An exposed phenylalanine on a helix marks this site on the ribonuclease P protein component from Flavobacteriales. Beside it lie strands bearing tryptophan, methionine and another phenylalanine, then a positively charged loop.

Target: MQNFKYPKEEKLKKTNEIALLFEKGKWRTCENLRIILLKDKPSLPIESSKFGVSVSKRYFKKAVHRNRVKRLLRECYRLHKDLYKESFGEKTLAMLFWVSPEMPQKFQDVEVQFIRLCQSQKK

Starting design: MSEEEKIREAERLLALLAPMMPIARRRGEEAAREDGPEVGRQLFQTAADFAIDFVGDELDALAAQ

The design is a 65-residue minibinder that meets the site with two helices. Every structure and outcome here is computed, and none has been confirmed by experiment. Each step alters the current lead, the best design so far, and is compared with it.

## Step 1: Position 39

Changing valine 39 to glutamate, in the second helix, is predicted to weaken binding. The valine has no lasting target contact, and the glutamate only grazes the target's Thr29 and Arg34. The new charge finds no salt bridge, but the contacts do not clearly explain the loss.

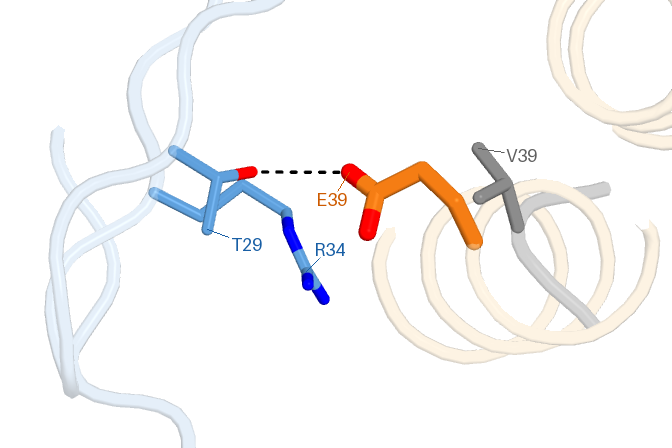
Valine 39 to glutamate near Thr29 and Arg34, with the old side chain gray, the new one orange and target residues blue. In every panel, a dashed line is a polar contact in that particular model; a bond that most other predictions lack is treated as absent in the text.

## Step 2: Position 50

With phenylalanine 50 to proline, the design is predicted to bind far more weakly. The phenylalanine reaches from the second helix to the target's Ile18, Phe22, Ser54, Met95 and Phe97, whereas the variant cannot be placed reliably. Proline probably both empties this largely hydrophobic patch and disrupts the helix.

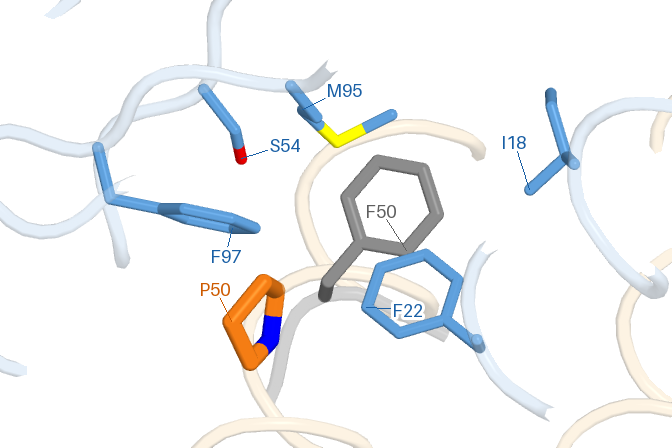
Phenylalanine 50 to proline, with target Ile18, Phe22, Met95 and Phe97.

## Step 3: Position 54

The replacement of phenylalanine 54 with valine lowers predicted affinity. The ring, one turn beyond binder Phe50, rests on the target's Ile18. Valine loses that contact, apparently because it is too short.

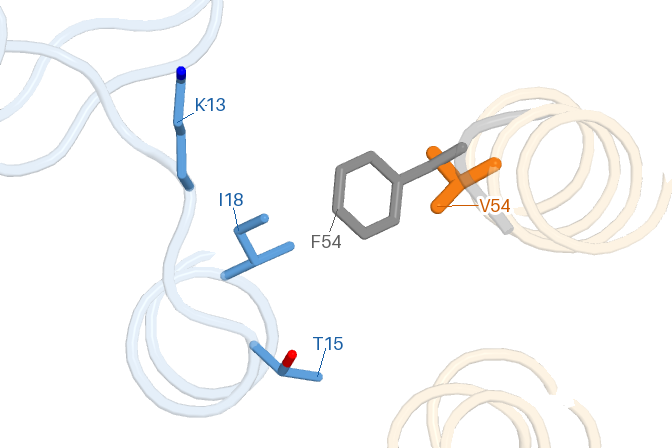
Phenylalanine 54 to valine, with target Lys13, Thr15 and Ile18.

## Step 4: Positions 26, 43, 46 and 53

This step combines arginine 26 to asparagine, leucine 43 to tryptophan, threonine 46 to leucine and aspartate 53 to serine, and the result is predicted to bind more weakly. Binder Trp43 and Leu46 add packing on the target's Ile36. However, position 26 loses its salt bridge to target Glu23, and position 46 its hydrogen bond to target Arg34. Extra hydrophobic contact may not repay the lost polar pairs, though no replacement is tested alone.

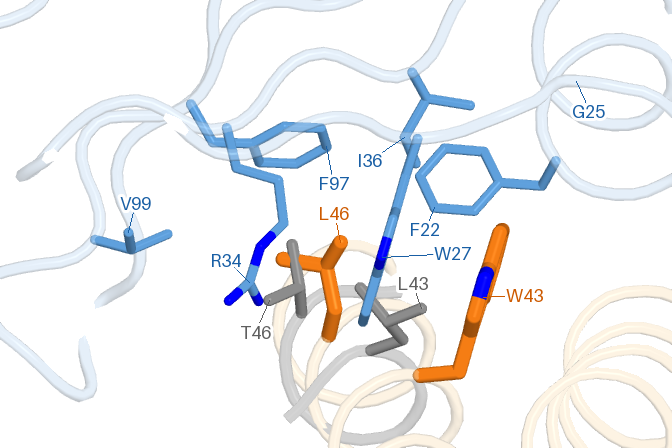
Threonine 46 to leucine and leucine 43 to tryptophan, with target Trp27, Arg34 and Ile36.

## Step 5: Positions 20, 27, 47 and 50

Together, methionine 20 to isoleucine, arginine 27 to glutamate, alanine 47 to arginine and phenylalanine 50 to tyrosine give much weaker predicted binding. Binder Glu27 loses the arginine's hydrogen bonds to the target backbone. The binder shifts, moving positions 47 and 50 from the target's Phe22 toward its Trp27. Crowding where the small alanine sat is one possible cause.

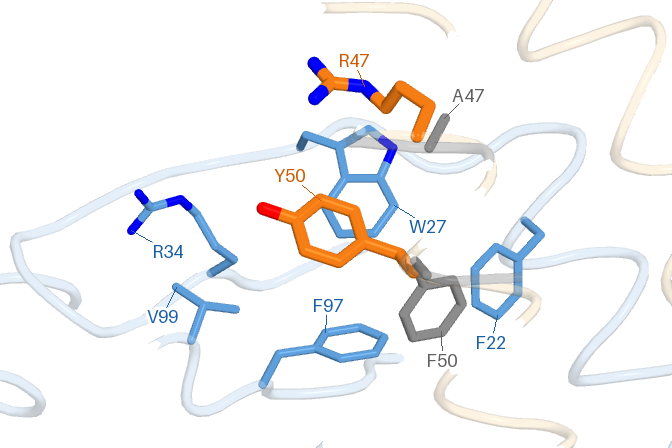
Phenylalanine 50 to tyrosine and alanine 47 to arginine near target Phe22 and Trp27, with the old binder laid onto the new pose.

## Step 6: Position 57

A design changing aspartate 57 to phenylalanine is predicted to bind more weakly. Late in the second helix, the aspartate forms a salt bridge with the target's Lys57, while the ring finds no stable partner. An acid seems better suited to this basic loop.

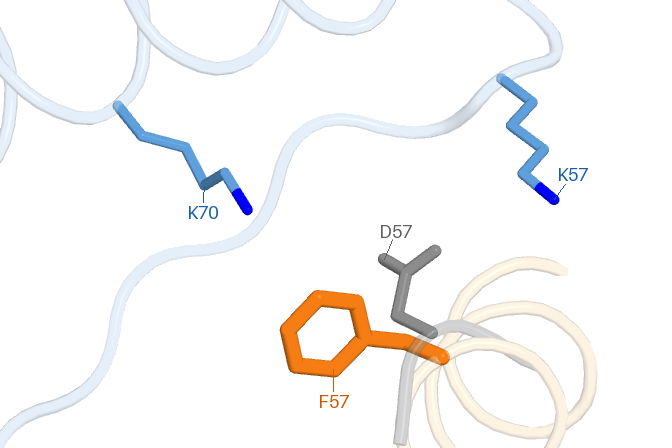
Aspartate 57 to phenylalanine, with target Lys57 and Lys70.

## Step 7: Position 22

With proline 22 to arginine, the design is predicted to bind more tightly and becomes the current lead. Neither residue keeps contact with the target, so direct interactions do not explain the gain. Proline lacks a backbone amide hydrogen, and removing it may let the first helix settle better. Elsewhere, binder Phe54 gains the target's Thr15, while binder Met20 leaves target Ala19 and Phe22.

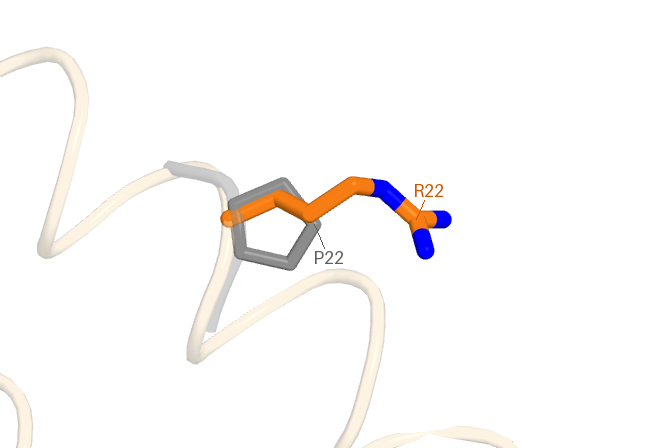
Proline 22 to arginine, with no target residue close enough to draw.

## Step 8: Position 53

Lengthening aspartate 53 to glutamate weakens predicted binding. Both residues lie against the target's Lys57 and hydrogen-bond to its backbone, and glutamate adds a hydrogen bond to target Ser56. The contacts leave the loss unexplained.

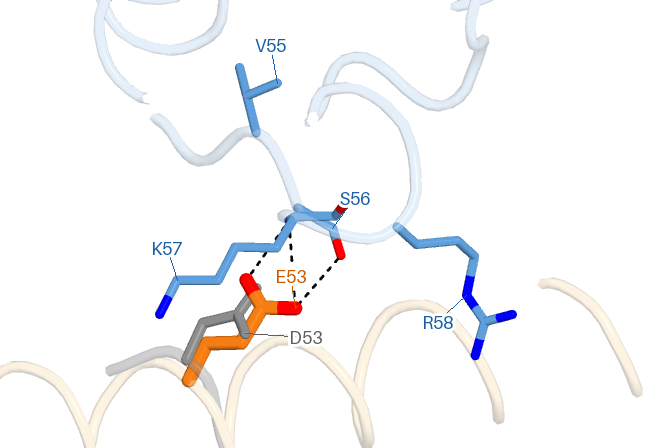
Aspartate 53 to glutamate, with target Ser56 and Lys57.

## Step 9: Position 27

After a change of arginine 27 to asparagine, the design is predicted to bind more weakly. From the first helix, arginine hydrogen-bonds to the backbone of target Phe22, Glu23 and Gly25. Asparagine keeps only the first of these bonds and adds one to target Trp27. Arginine's reach and multiple donors probably fit this stretch of backbone better.

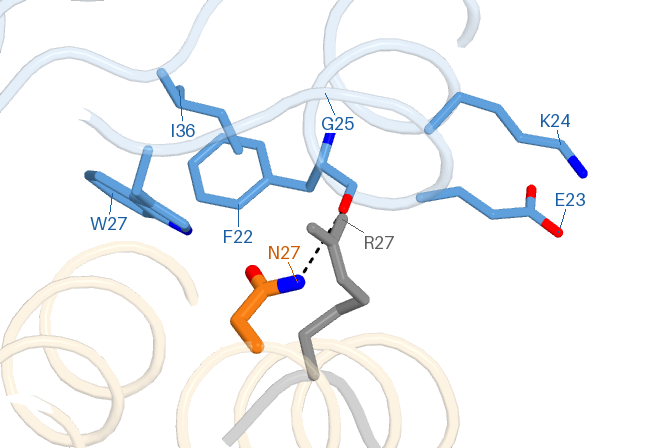
Arginine 27 to asparagine, with target Phe22, Glu23, Gly25 and Trp27.

## Step 10: Position 43

Changing leucine 43 to aspartate brings a large drop in predicted affinity. The second-helix leucine lies against the target's Trp27 and Arg34. Aspartate still touches the tryptophan and forms a salt bridge with the arginine, which probably cannot repay the cost of stripping water from a charge beside an aromatic ring.

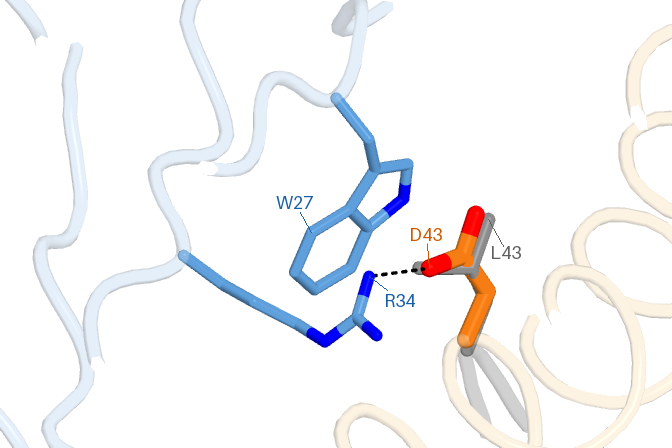
Leucine 43 to aspartate, with target Trp27 and Arg34.

## Step 11: Position 46

The threonine 46 to phenylalanine variant is predicted to bind far more weakly. Both side chains contact the target's Trp27, Arg34 and Phe97, but the hydrogen bond to Arg34 disappears, as does the one from binder Gln42. This spot appears to suit a small polar residue.

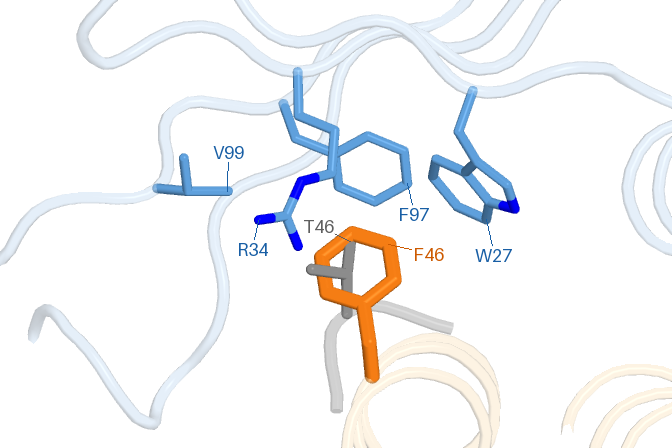
Threonine 46 to phenylalanine, with target Trp27, Arg34 and Phe97.

## Step 12: Positions 23, 47, 50 and 57

Combining isoleucine 23 to leucine, alanine 47 to glycine, phenylalanine 50 to leucine and aspartate 57 to phenylalanine greatly weakens predicted binding. No dependable arrangement of the complex emerges. The first three original residues all touch the target's Phe22, so its surroundings may be disrupted, and the fourth replacement is already unfavorable alone in step 6.

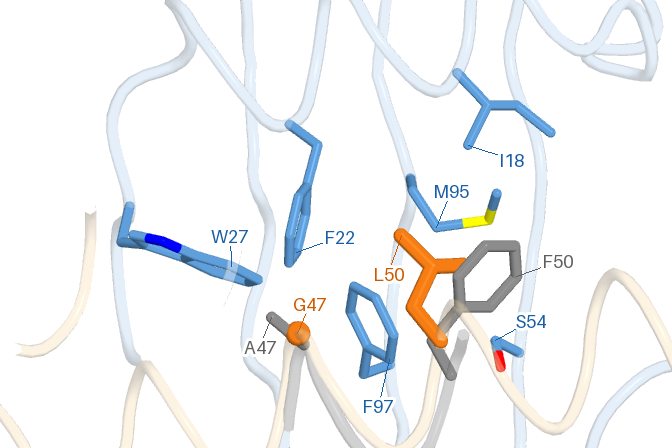
Phenylalanine 50 to leucine and alanine 47 to glycine, with target Phe22, Trp27 and Phe97.

## Step 13: Positions 16, 23, 49 and 54

With leucine 16 to phenylalanine, isoleucine 23 to alanine, aspartate 49 to leucine and phenylalanine 54 to valine, the design is predicted to bind far more weakly. Binder Ala23 no longer reaches the target's Phe22, and binder Leu49 gives up a salt bridge to target Arg58 and a hydrogen bond to target Ser56. The whole binder shifts, and the individual effects cannot be separated.

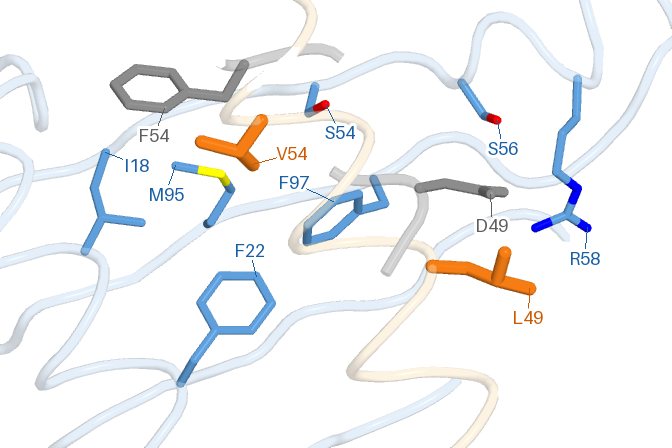
Phenylalanine 54 to valine and aspartate 49 to leucine, with target Ile18, Phe22 and Arg58.

## Step 14: Position 16

On its own, leucine 16 to phenylalanine is predicted to tighten binding and is carried forward. Leucine touches only the target's Thr15, while the larger ring also reaches its Ile18, plausibly extending the hydrophobic interface. One turn along the first helix, binder Met20 regains target Ala19 and Phe22. A helpful replacement can thus be hidden in an unfavorable group, as in step 13.

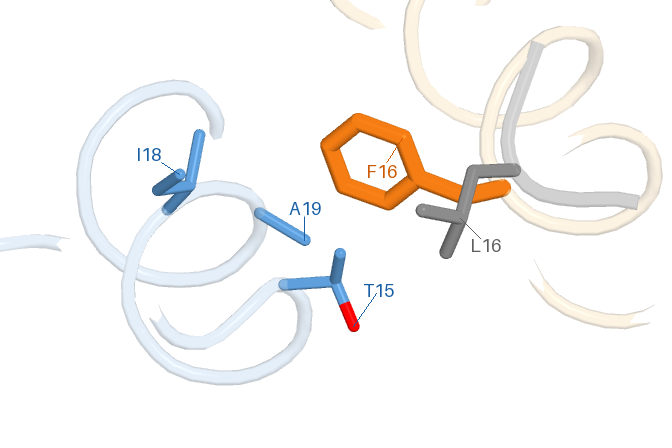
Leucine 16 to phenylalanine, with target Thr15, Ile18 and Ala19.

## Step 15: Positions 19, 53, 56 and 60

Proline 19 to leucine, aspartate 53 to glutamate, glycine 56 to alanine and aspartate 60 to glutamate yield a design predicted to bind more tightly, and all four enter the current lead. Binder Leu19 only brushes the target's Ala19, and positions 56 and 60 make no lasting contact. Binder Glu53 again bonds to target Ser56, although it is unfavorable alone in step 8. Replacing proline and glycine may steady the helices, but the gain belongs to the group.

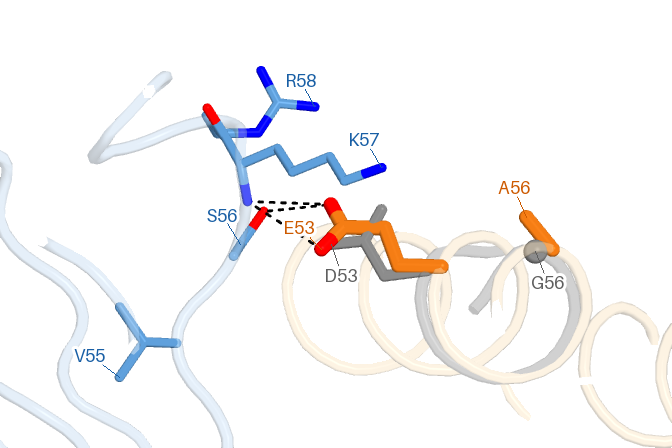
Aspartate 53 to glutamate and glycine 56 to alanine, with target Ser56, Lys57 and Arg58.

## Step 16: Positions 12, 20, 53 and 54

When arginine 12 to histidine, methionine 20 to arginine, glutamate 53 to isoleucine and phenylalanine 54 to glutamine come together, predicted affinity falls sharply. Position 12 has no steady contact either way. Binder Arg20 loses the target's Ile18 and Phe22, binder Gln54 loses target Thr15, and binder Ile53 drops the hydrogen bonds to the loop. Polar groups now face hydrophobic surface and a hydrophobic group faces polar surface, a likely mismatch.

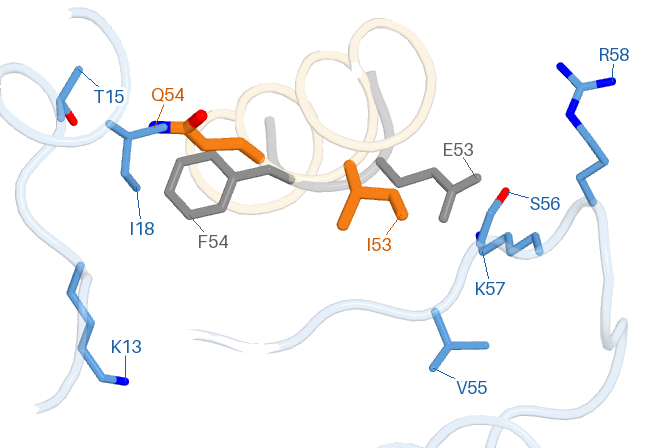
Glutamate 53 to isoleucine and phenylalanine 54 to glutamine, with target Thr15, Ile18, Ser56 and Lys57.

## Step 17: Position 50

With phenylalanine 50 to histidine, the design is predicted to bind about as tightly, and the current lead stays. Histidine keeps the target's Phe22, Met95 and Phe97, loses its Ile18 and hydrogen-bonds to its Ser54. The new bond may offset the smaller ring.

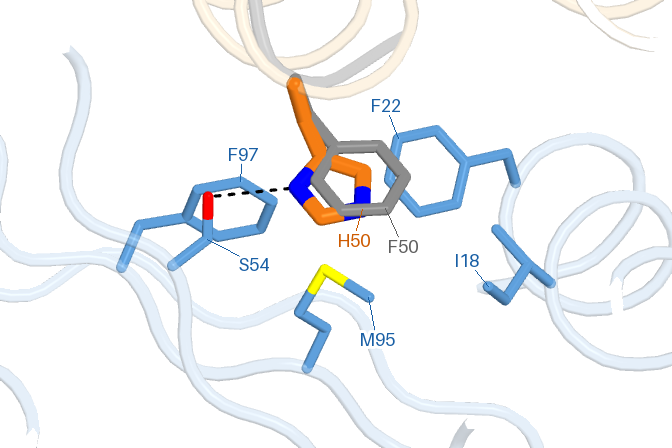
Phenylalanine 50 to histidine, with target Ile18, Phe22, Ser54 and Phe97.

## What the target wants

The best design is that of step 15, predicted to bind far more tightly than the start. It carries Phe16, Leu19, Arg22, Glu53, Ala56 and Glu60.

Final design: MSEEEKIREAERLLAFLALMMRIARRRGEEAAREDGPEVGRQLFQTAADFAIEFVADELEALAAQ

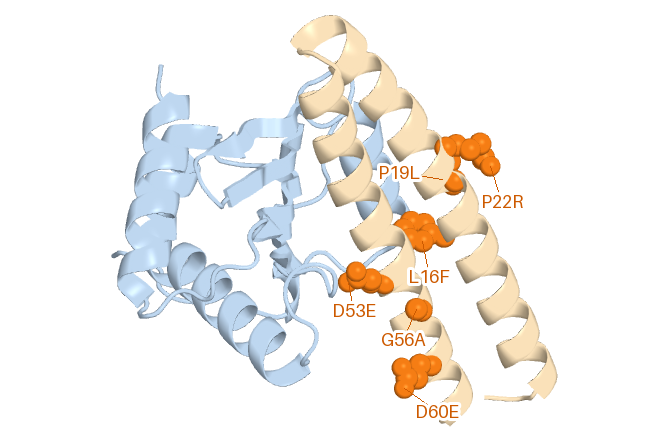
The final complex, with the target pale blue, the binder pale orange and side chains that differ from the start as orange spheres.

The predictions favor hydrophobic cover for the target's Ile18 and Phe22, supplied by binder Phe16, Met20, Ile23, Ala47, Phe50 and Phe54, with histidine tolerated at position 50. Against the target's Trp27 and Arg34, they favor a nonpolar leucine at binder position 43 and a small, hydrogen-bonding threonine at 46.

Around this core, the preferred designs set binder Arg26 against target Glu23, binder Arg27 against the neighboring target backbone, and acids at binder positions 49, 53 and 57 near the basic loop. The predictions disfavor proline within the helices, a negative charge at 43, a bulky ring at 46 and shorter side chains at 27 or 54.